A binder for this site has to satisfy two kinds of chemistry at once: strands that carry acidic and basic side chains close together, and neighboring nonpolar residues that reach into a helix and border a loop. The target is the UPF0235 protein UZ18_ATM001000676 from Armatimonadota, possibly just one domain of it, and the binder is a nanobody (VHH).

Target sequence: MKCEFDVKVVPKSSANKMEATEAGIKVWVTAPPVDGQANRAVVRLVADRLGVAPSRVEIVRGHVWKTKTLAVEGLSLEQAISALQGSSEREKGK

Starting nanobody: QVQLVESGGALVQPGGSLRLSCAASGRTSSIYAYRWYRQAPGKEREWVAYIQIRGGLTLYEDSVKGRFTISRDDARNTVYLQMNSLKPEDTAVYYCAADDEYRDSDIDYWGQGTQVTVSS

All structures and effects here come from calculations on the interface, with nothing measured in the laboratory. Residues are numbered sequentially along each chain, without an antibody numbering scheme. Each step makes one swap in the running best and is compared with it, and only swaps that rank higher are carried forward.

Problem: What does Y50L, in the binder's CDR2, do?

Solution: It gives a predicted loss and is dropped. Tyrosine rests against target G24, whereas leucine hardly reaches it. Glycine leaves the backbone of this loop exposed, and a flat ring probably covers such a surface better than a branched side chain.

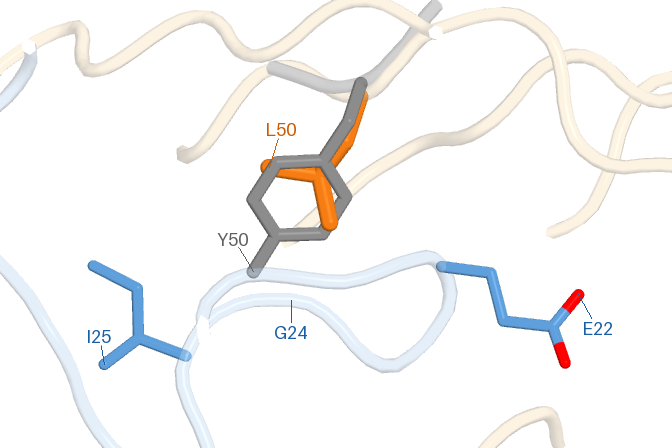
Y50L is shown with target E22, G24 and I25, with the old side chain in gray, the new one in orange and target residues in blue. These views use one predicted model apiece and draw its polar contacts as dashes; the discussion ignores those that don't recur across predictions.

Problem: How does the CDR2 swap T58A fare?

Solution: The modelled interface is essentially unchanged, so threonine stays. Both residues only graze I81 in the target's helix, which suggests that threonine's hydroxyl and methyl groups contribute little here.

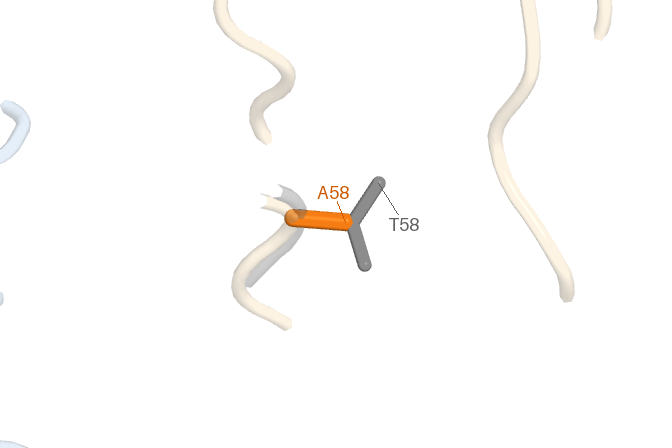
T58A is shown with no target residue near enough to be drawn.

Problem: What follows from E101T in CDR3?

Solution: The modelled interface deteriorates, and glutamate is retained. E101 forms a salt bridge with target R61, lies against target T67 and hydrogen-bonds to it through the binder's backbone. The shorter, uncharged threonine keeps only a faint touch on T67. Hydrogen bonds from binder R35 to target A23 and from binder R103 to target K8 also disappear.

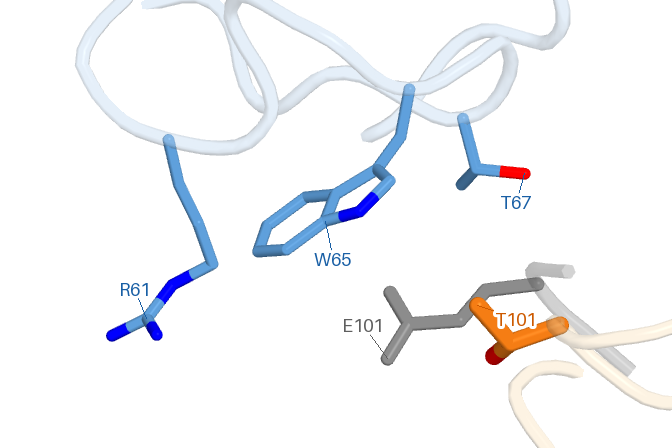
E101T is shown beside target R61, W65 and T67.

Problem: What happens when G55R puts a long, basic side chain into CDR2?

Solution: The calculation disfavors it, and glycine stays. Glycine only brushes target E4 and L77, while arginine presses on target E4 and F5 and makes a salt bridge with E4. However, binder E101 loses its salt bridge to target R61 and its packing on T67. The cost elsewhere appears to outweigh the local gain.

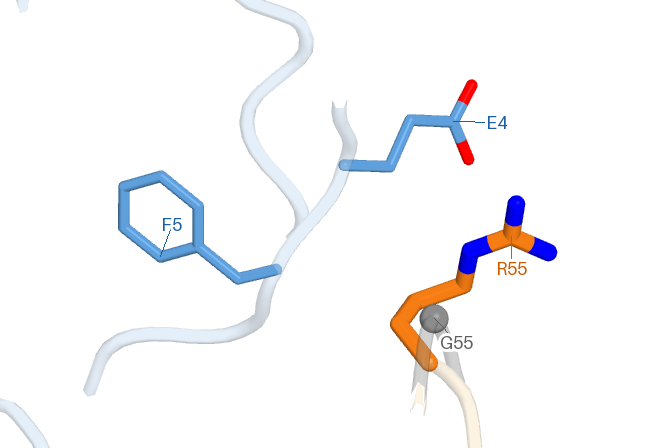
G55R is shown with target E4 and F5.

Problem: How does the design respond to R35M in CDR1?

Solution: The predicted effect is neutral, and the swap is not kept. Arginine hydrogen-bonds to the backbone of target E22 and A23 and rests on A23, while methionine scarcely meets E22. Binder R103 also loses its bond to target K8. Other binder residues may compensate: Y37 gains a hydrogen bond to target E22, Y50 reaches target A23, and L59 reaches target I25.

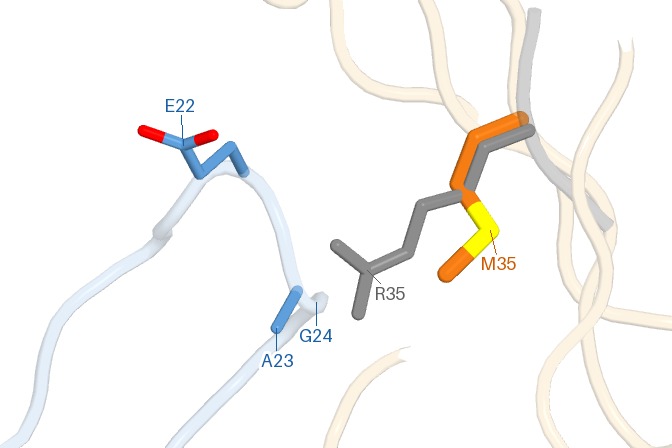
R35M is shown next to target E22, A23 and G24.

Problem: What does reversing a CDR2 charge with R54E do?

Solution: The result is a predicted loss, so R54 remains. Arginine forms a salt bridge with target D6, hydrogen-bonds to target T69 and lies against T69 and R61, despite sharing the latter's charge. Glutamate holds no lasting contact, and binder E101 loses its salt bridge and hydrogen bond too. Repulsion from D6 may cancel any attraction to R61.

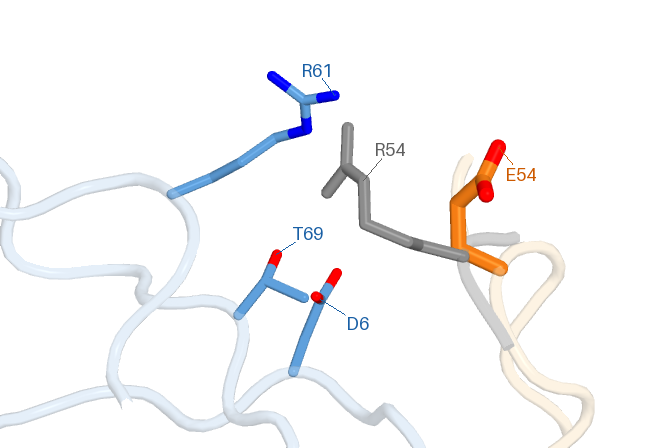
R54E is shown among target D6, R61 and T69.

Problem: And R54K, which keeps the positive charge?

Solution: Its predicted effect is also negative, and it is set aside. Lysine stays near the like charge of target R61 but makes none of arginine's bonds to target D6 or T69. Together, the two swaps suggest that arginine's reach and broad guanidinium group matter beyond charge alone.

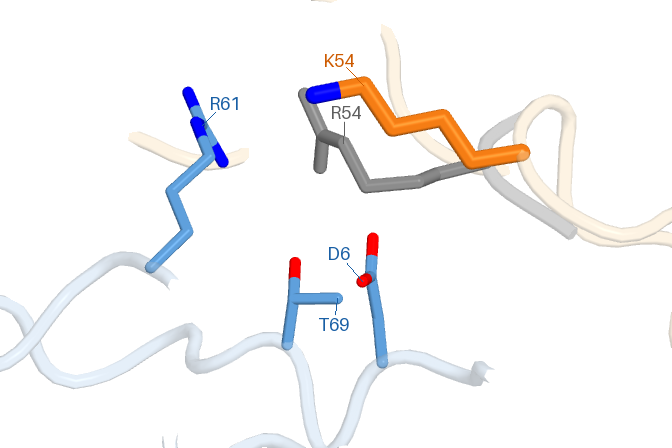
R54K is shown with target D6, R61 and T69.

Problem: What comes of L59S in CDR2?

Solution: A large predicted loss rules it out. Leucine sits against target G24 and Q85, between the loop and the helix. With serine, the calculation cannot place the nanobody reliably, so there are no new contacts to interpret. The loss of nonpolar bulk is a plausible cause.

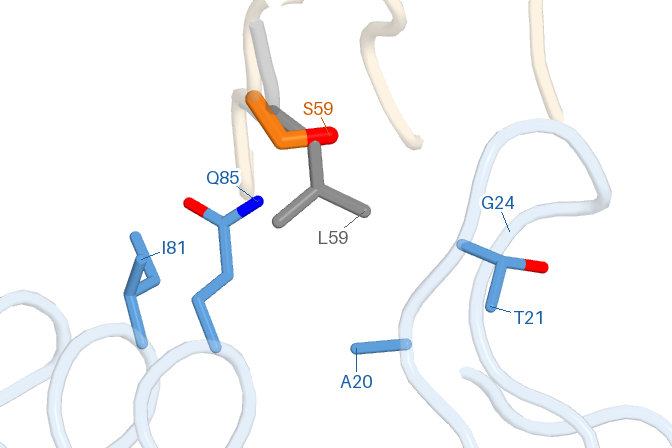
L59S is laid onto the earlier design's pose, with target A20, T21, G24, I81 and Q85.

Problem: What does lengthening a CDR3 acid with D99E do?

Solution: The modelled interface improves, and this variant becomes the running best. Aspartate has no stable partner on the target, but glutamate forms a salt bridge with target K8, probably because the extra methylene brings it within range. Binder D106 pairs with K8 as well. The gain comes even though binder E101 lets go of target T67 and binder Y102 leaves target W65.

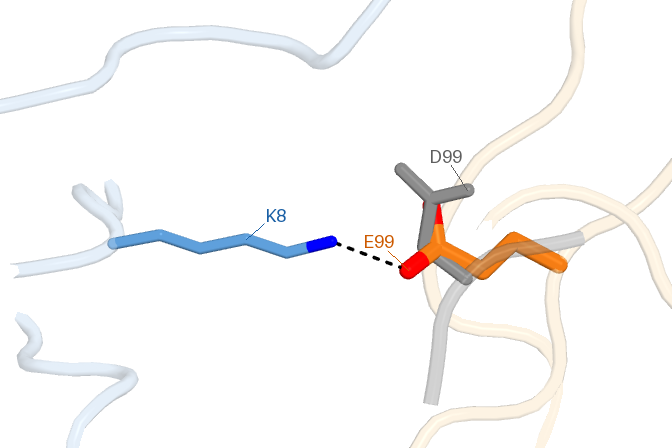
D99E is shown with target K8.

Problem: With E99 in place, how does Y50K in CDR2 fare?

Solution: It is strongly disfavored by the calculation and is discarded. Tyrosine covers target G24, while the lysine variant has no dependable modelled arrangement. As with leucine, the missing ring may be to blame, and a charge that is hard to bury could add to the cost.

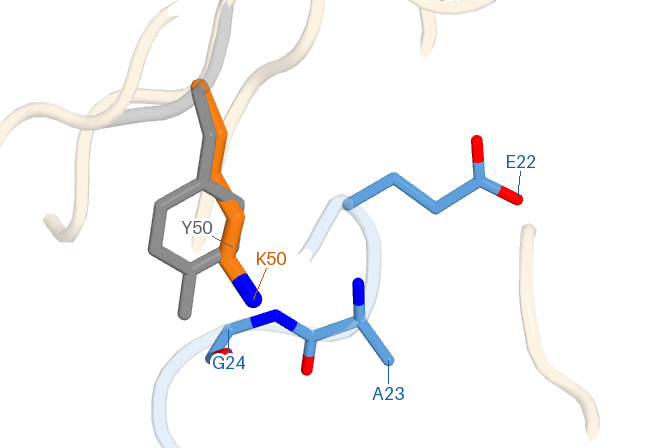
Y50K is laid onto the earlier design's pose, beside target E22, A23 and G24.

Problem: What happens when L59Y adds an aromatic ring to CDR2?

Solution: The predicted effect is negative, so leucine stays. In the running best, leucine touches target A20, G24, I25 and Q85. Tyrosine gives up Q85, adds target T21 and I81, and hydrogen-bonds to the backbone of T21, G24 and I25. Meanwhile binder W47 comes away from T21, and binder R54 stops packing against target D6. Fitting the larger ring may displace other parts of the interface.

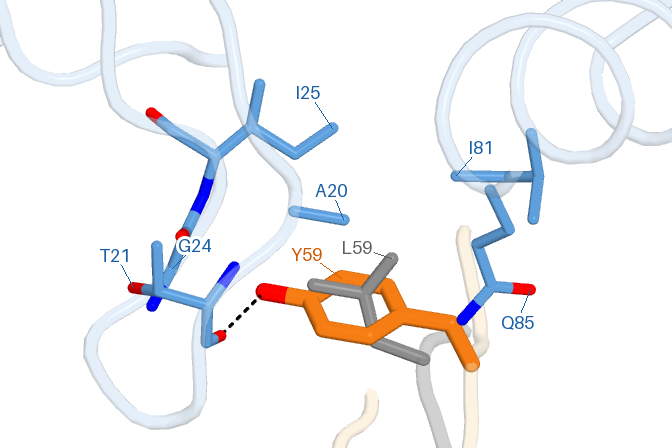
L59Y is shown among target A20, T21, G24, I25, I81 and Q85.

Problem: What is the effect of R35D in CDR1?

Solution: The modelled interface deteriorates sharply, and arginine is kept. R35 donates a hydrogen bond to the backbone of target E22, whereas the aspartate variant cannot be positioned with confidence. Since neutral methionine is tolerated, the likely trouble is a short, acidic side chain facing a loop that already carries an acid.

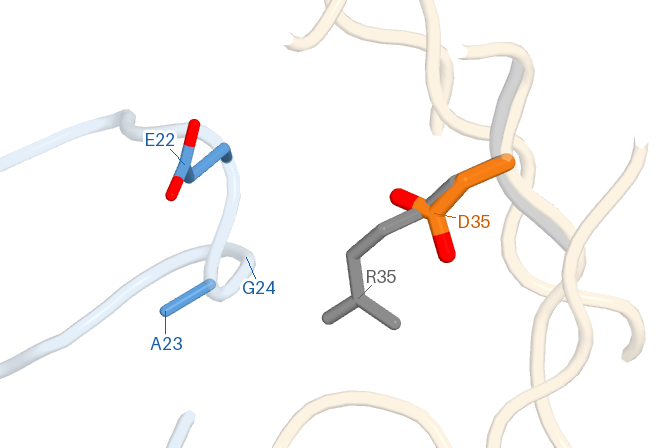
R35D is laid onto the earlier design's pose, near target E22, A23 and G24.

Problem: How does G56I in CDR2 compare with the running best?

Solution: It brings a predicted loss and is dropped. Isoleucine, like glycine, only skims target L77. Binder W47 loses contact with target T21, and binder D106 loses its salt bridge to target K8. The local contacts do not explain this, though the loop may depend on glycine's backbone freedom.

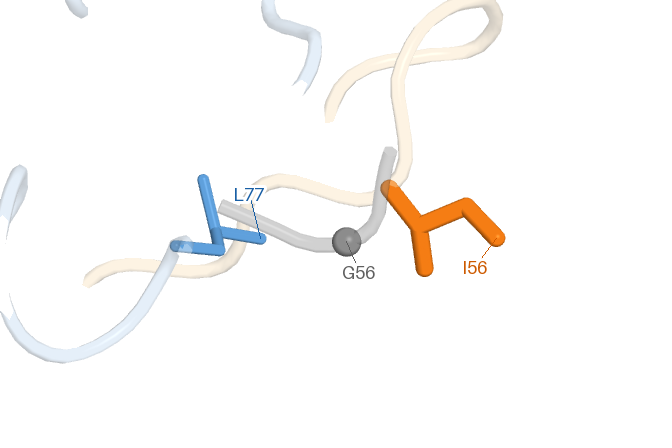
G56I is shown with target L77.

Problem: What about L59F, a ring without the hydroxyl?

Solution: The calculation disfavors this too, and L59 remains. Phenylalanine keeps target A20, I25 and Q85 but loses G24. Binder W47 parts from target T21, and binder D106 trades target K8 for K26. New contacts from binder Y32 to target D6 and binder E101 to target T67 are apparently not enough. Both aromatic swaps suggest a space better shaped for leucine.

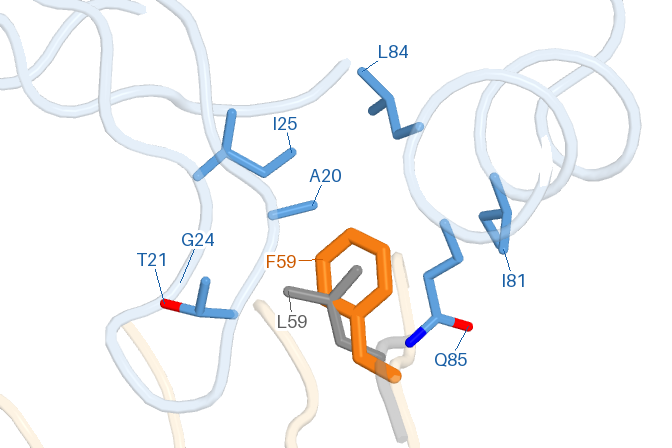
L59F is shown among target A20, T21, G24, I25, I81, L84 and Q85.

Problem: What does G55H do in CDR2?

Solution: It gives a predicted gain and joins E99 in the running best. Where glycine hardly meets the target, histidine lies along the target strand at E4, F5 and D6 and hydrogen-bonds to D6. Binder Y37 gains packing and a hydrogen bond with target E22, although binder D106 loses target K8. A compact polar ring seems easier to accommodate here than the long arginine.

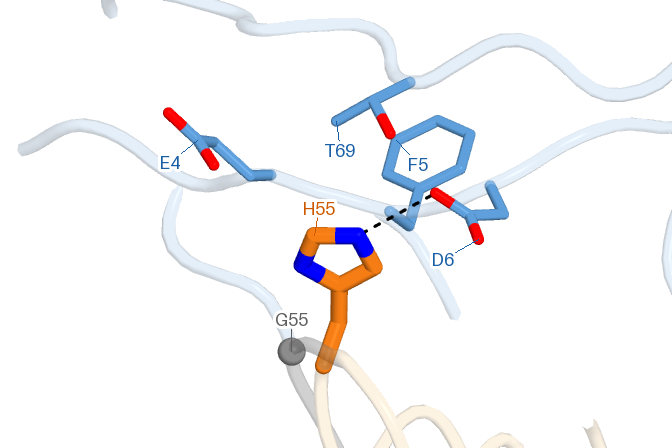
G55H is shown with target E4, F5, D6 and T69.

Problem: What if that position then takes the swap H55E?

Solution: The predicted effect is strongly negative, so histidine stays. Glutamate still touches target E4 and F5, but it lacks the hydrogen bond to D6 and puts a negative charge near both acids, making repulsion the likely cause. Packing also lapses between binder W47, R54 and L57 and target T21, D6 and L77, respectively.

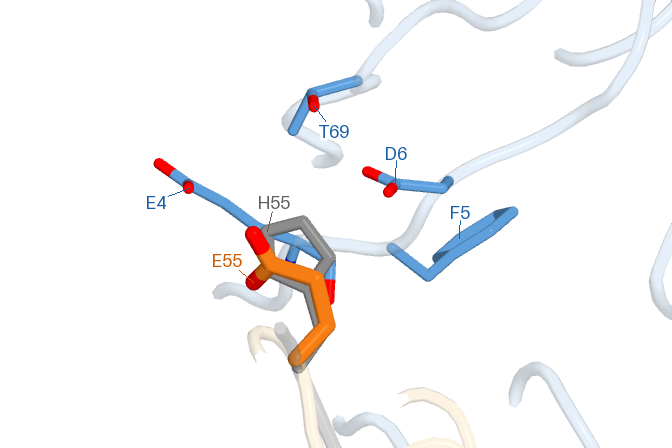
H55E is shown beside target E4, F5, D6 and T69.

Problem: How does the CDR1 swap R35Y turn out?

Solution: It causes a large predicted loss and is not kept. Arginine's hydrogen bond to the backbone of target E22 gives way to glancing contacts with E22, A23 and G24, and binder Y37 loses its hold on E22. Binder E101 and D106 do regain target T67 and K26, respectively. A rigid ring may fit this spot less well than flexible arginine or methionine.

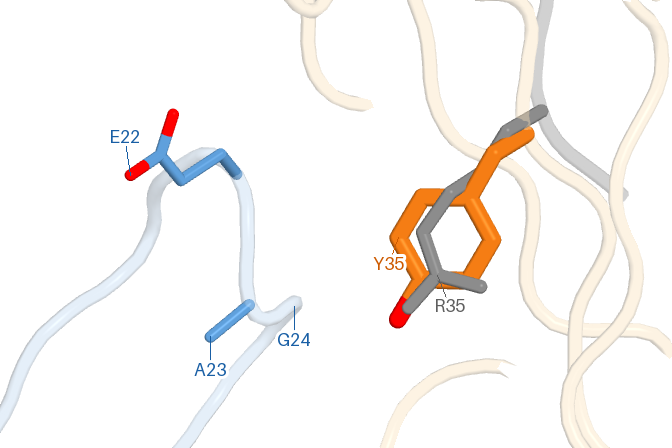
R35Y is shown with target E22, A23 and G24.

Problem: What results from Y50H in CDR2?

Solution: The calculation rates it about level, so tyrosine stays. Histidine keeps the contact with target G24, adds A23 and hydrogen-bonds to the backbone of E22, while binder R35 gains a salt bridge with E22. Against this, binder W47, R54 and L57 each lose some packing. Given the leucine and lysine results, a flat ring appears to be the useful feature.

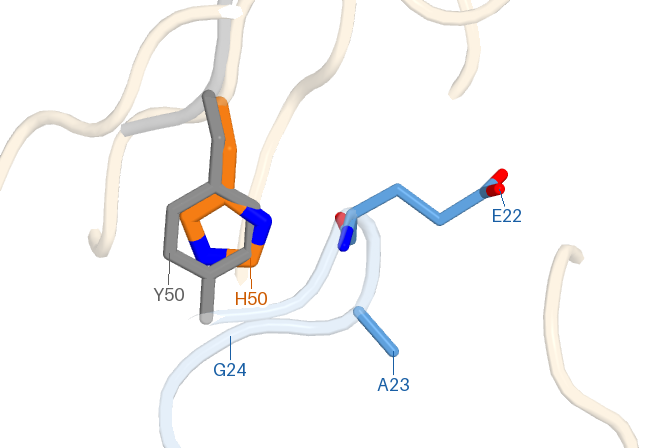
Y50H is shown next to target E22, A23 and G24.

Problem: What does Y32R do in CDR1?

Solution: It is favored by the calculation and enters the running best. Tyrosine rests on target D6, K8 and T67. Arginine keeps T67 and forms a salt bridge with D6, which plausibly accounts for the gain. Binder Y50 and L59 add packing on target A23 and I25, respectively, although binder W47 and R54 lose some and binder R35 comes near the like charge of target K8.

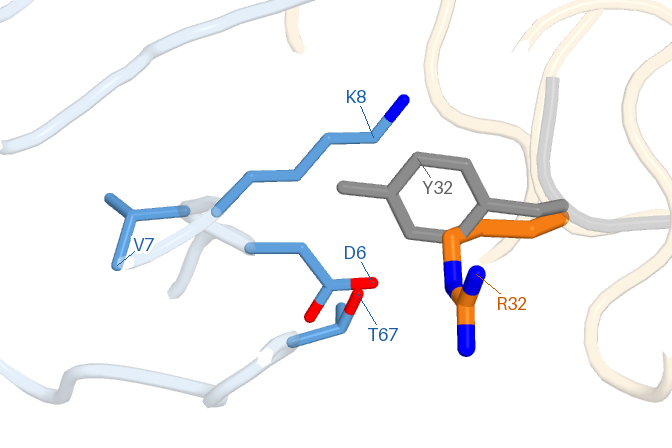
Y32R is shown with target D6, V7, K8 and T67.

The best design of the series carries Y32R, G55H and D99E. It ranks far above the start, and its interface is predicted with confidence.

Final nanobody: QVQLVESGGALVQPGGSLRLSCAASGRTSSIRAYRWYRQAPGKEREWVAYIQIRHGLTLYEDSVKGRFTISRDDARNTVYLQMNSLKPEDTAVYYCAAEDEYRDSDIDYWGQGTQVTVSS

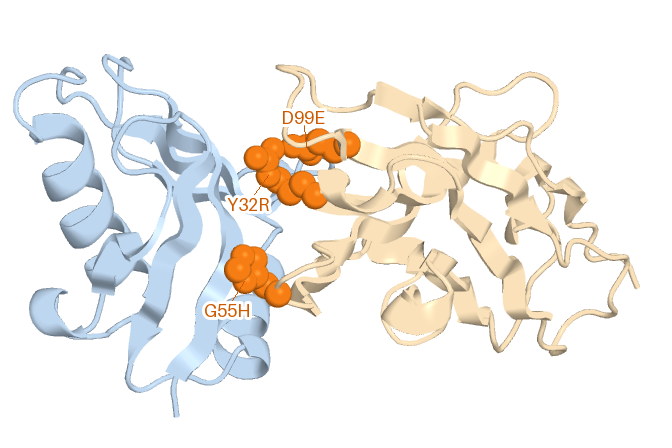
The whole final complex is shown with the target in pale blue, the binder in pale orange and the side chains that differ from the start as orange spheres.

On the target's charged strands, the predictions favor partners matched in both charge and reach: arginine at binder position 32 for target D6, glutamate at 99, alongside D106, for target K8, and histidine at 55 along target E4 to D6. Binder Q52 adds a hydrogen bond to the backbone of D6. Binder R54 and E101 are preferred to the replacements tried, although their early salt bridges are absent from the final model.

On the nonpolar patch, binder L57 covers target F5, I25, L77 and I81, and the predictions favor leucine at 59 over serine or an aromatic ring. At the target loop from E22 to G24, they favor tyrosine or histidine at binder position 50 and a long, flexible side chain at 35. The binder's framework contributes too, with Y37 and W47 on target E22 and Y60 and K65 on target Q85.

The swaps most strongly disfavored put an acid at binder position 35 or 55, tyrosine at 35, lysine at 50 or serine at 59. The predictions also argue against isoleucine at 56, and against bulky side chains such as arginine at 55 or tyrosine at 59, whose added local contacts come with losses elsewhere.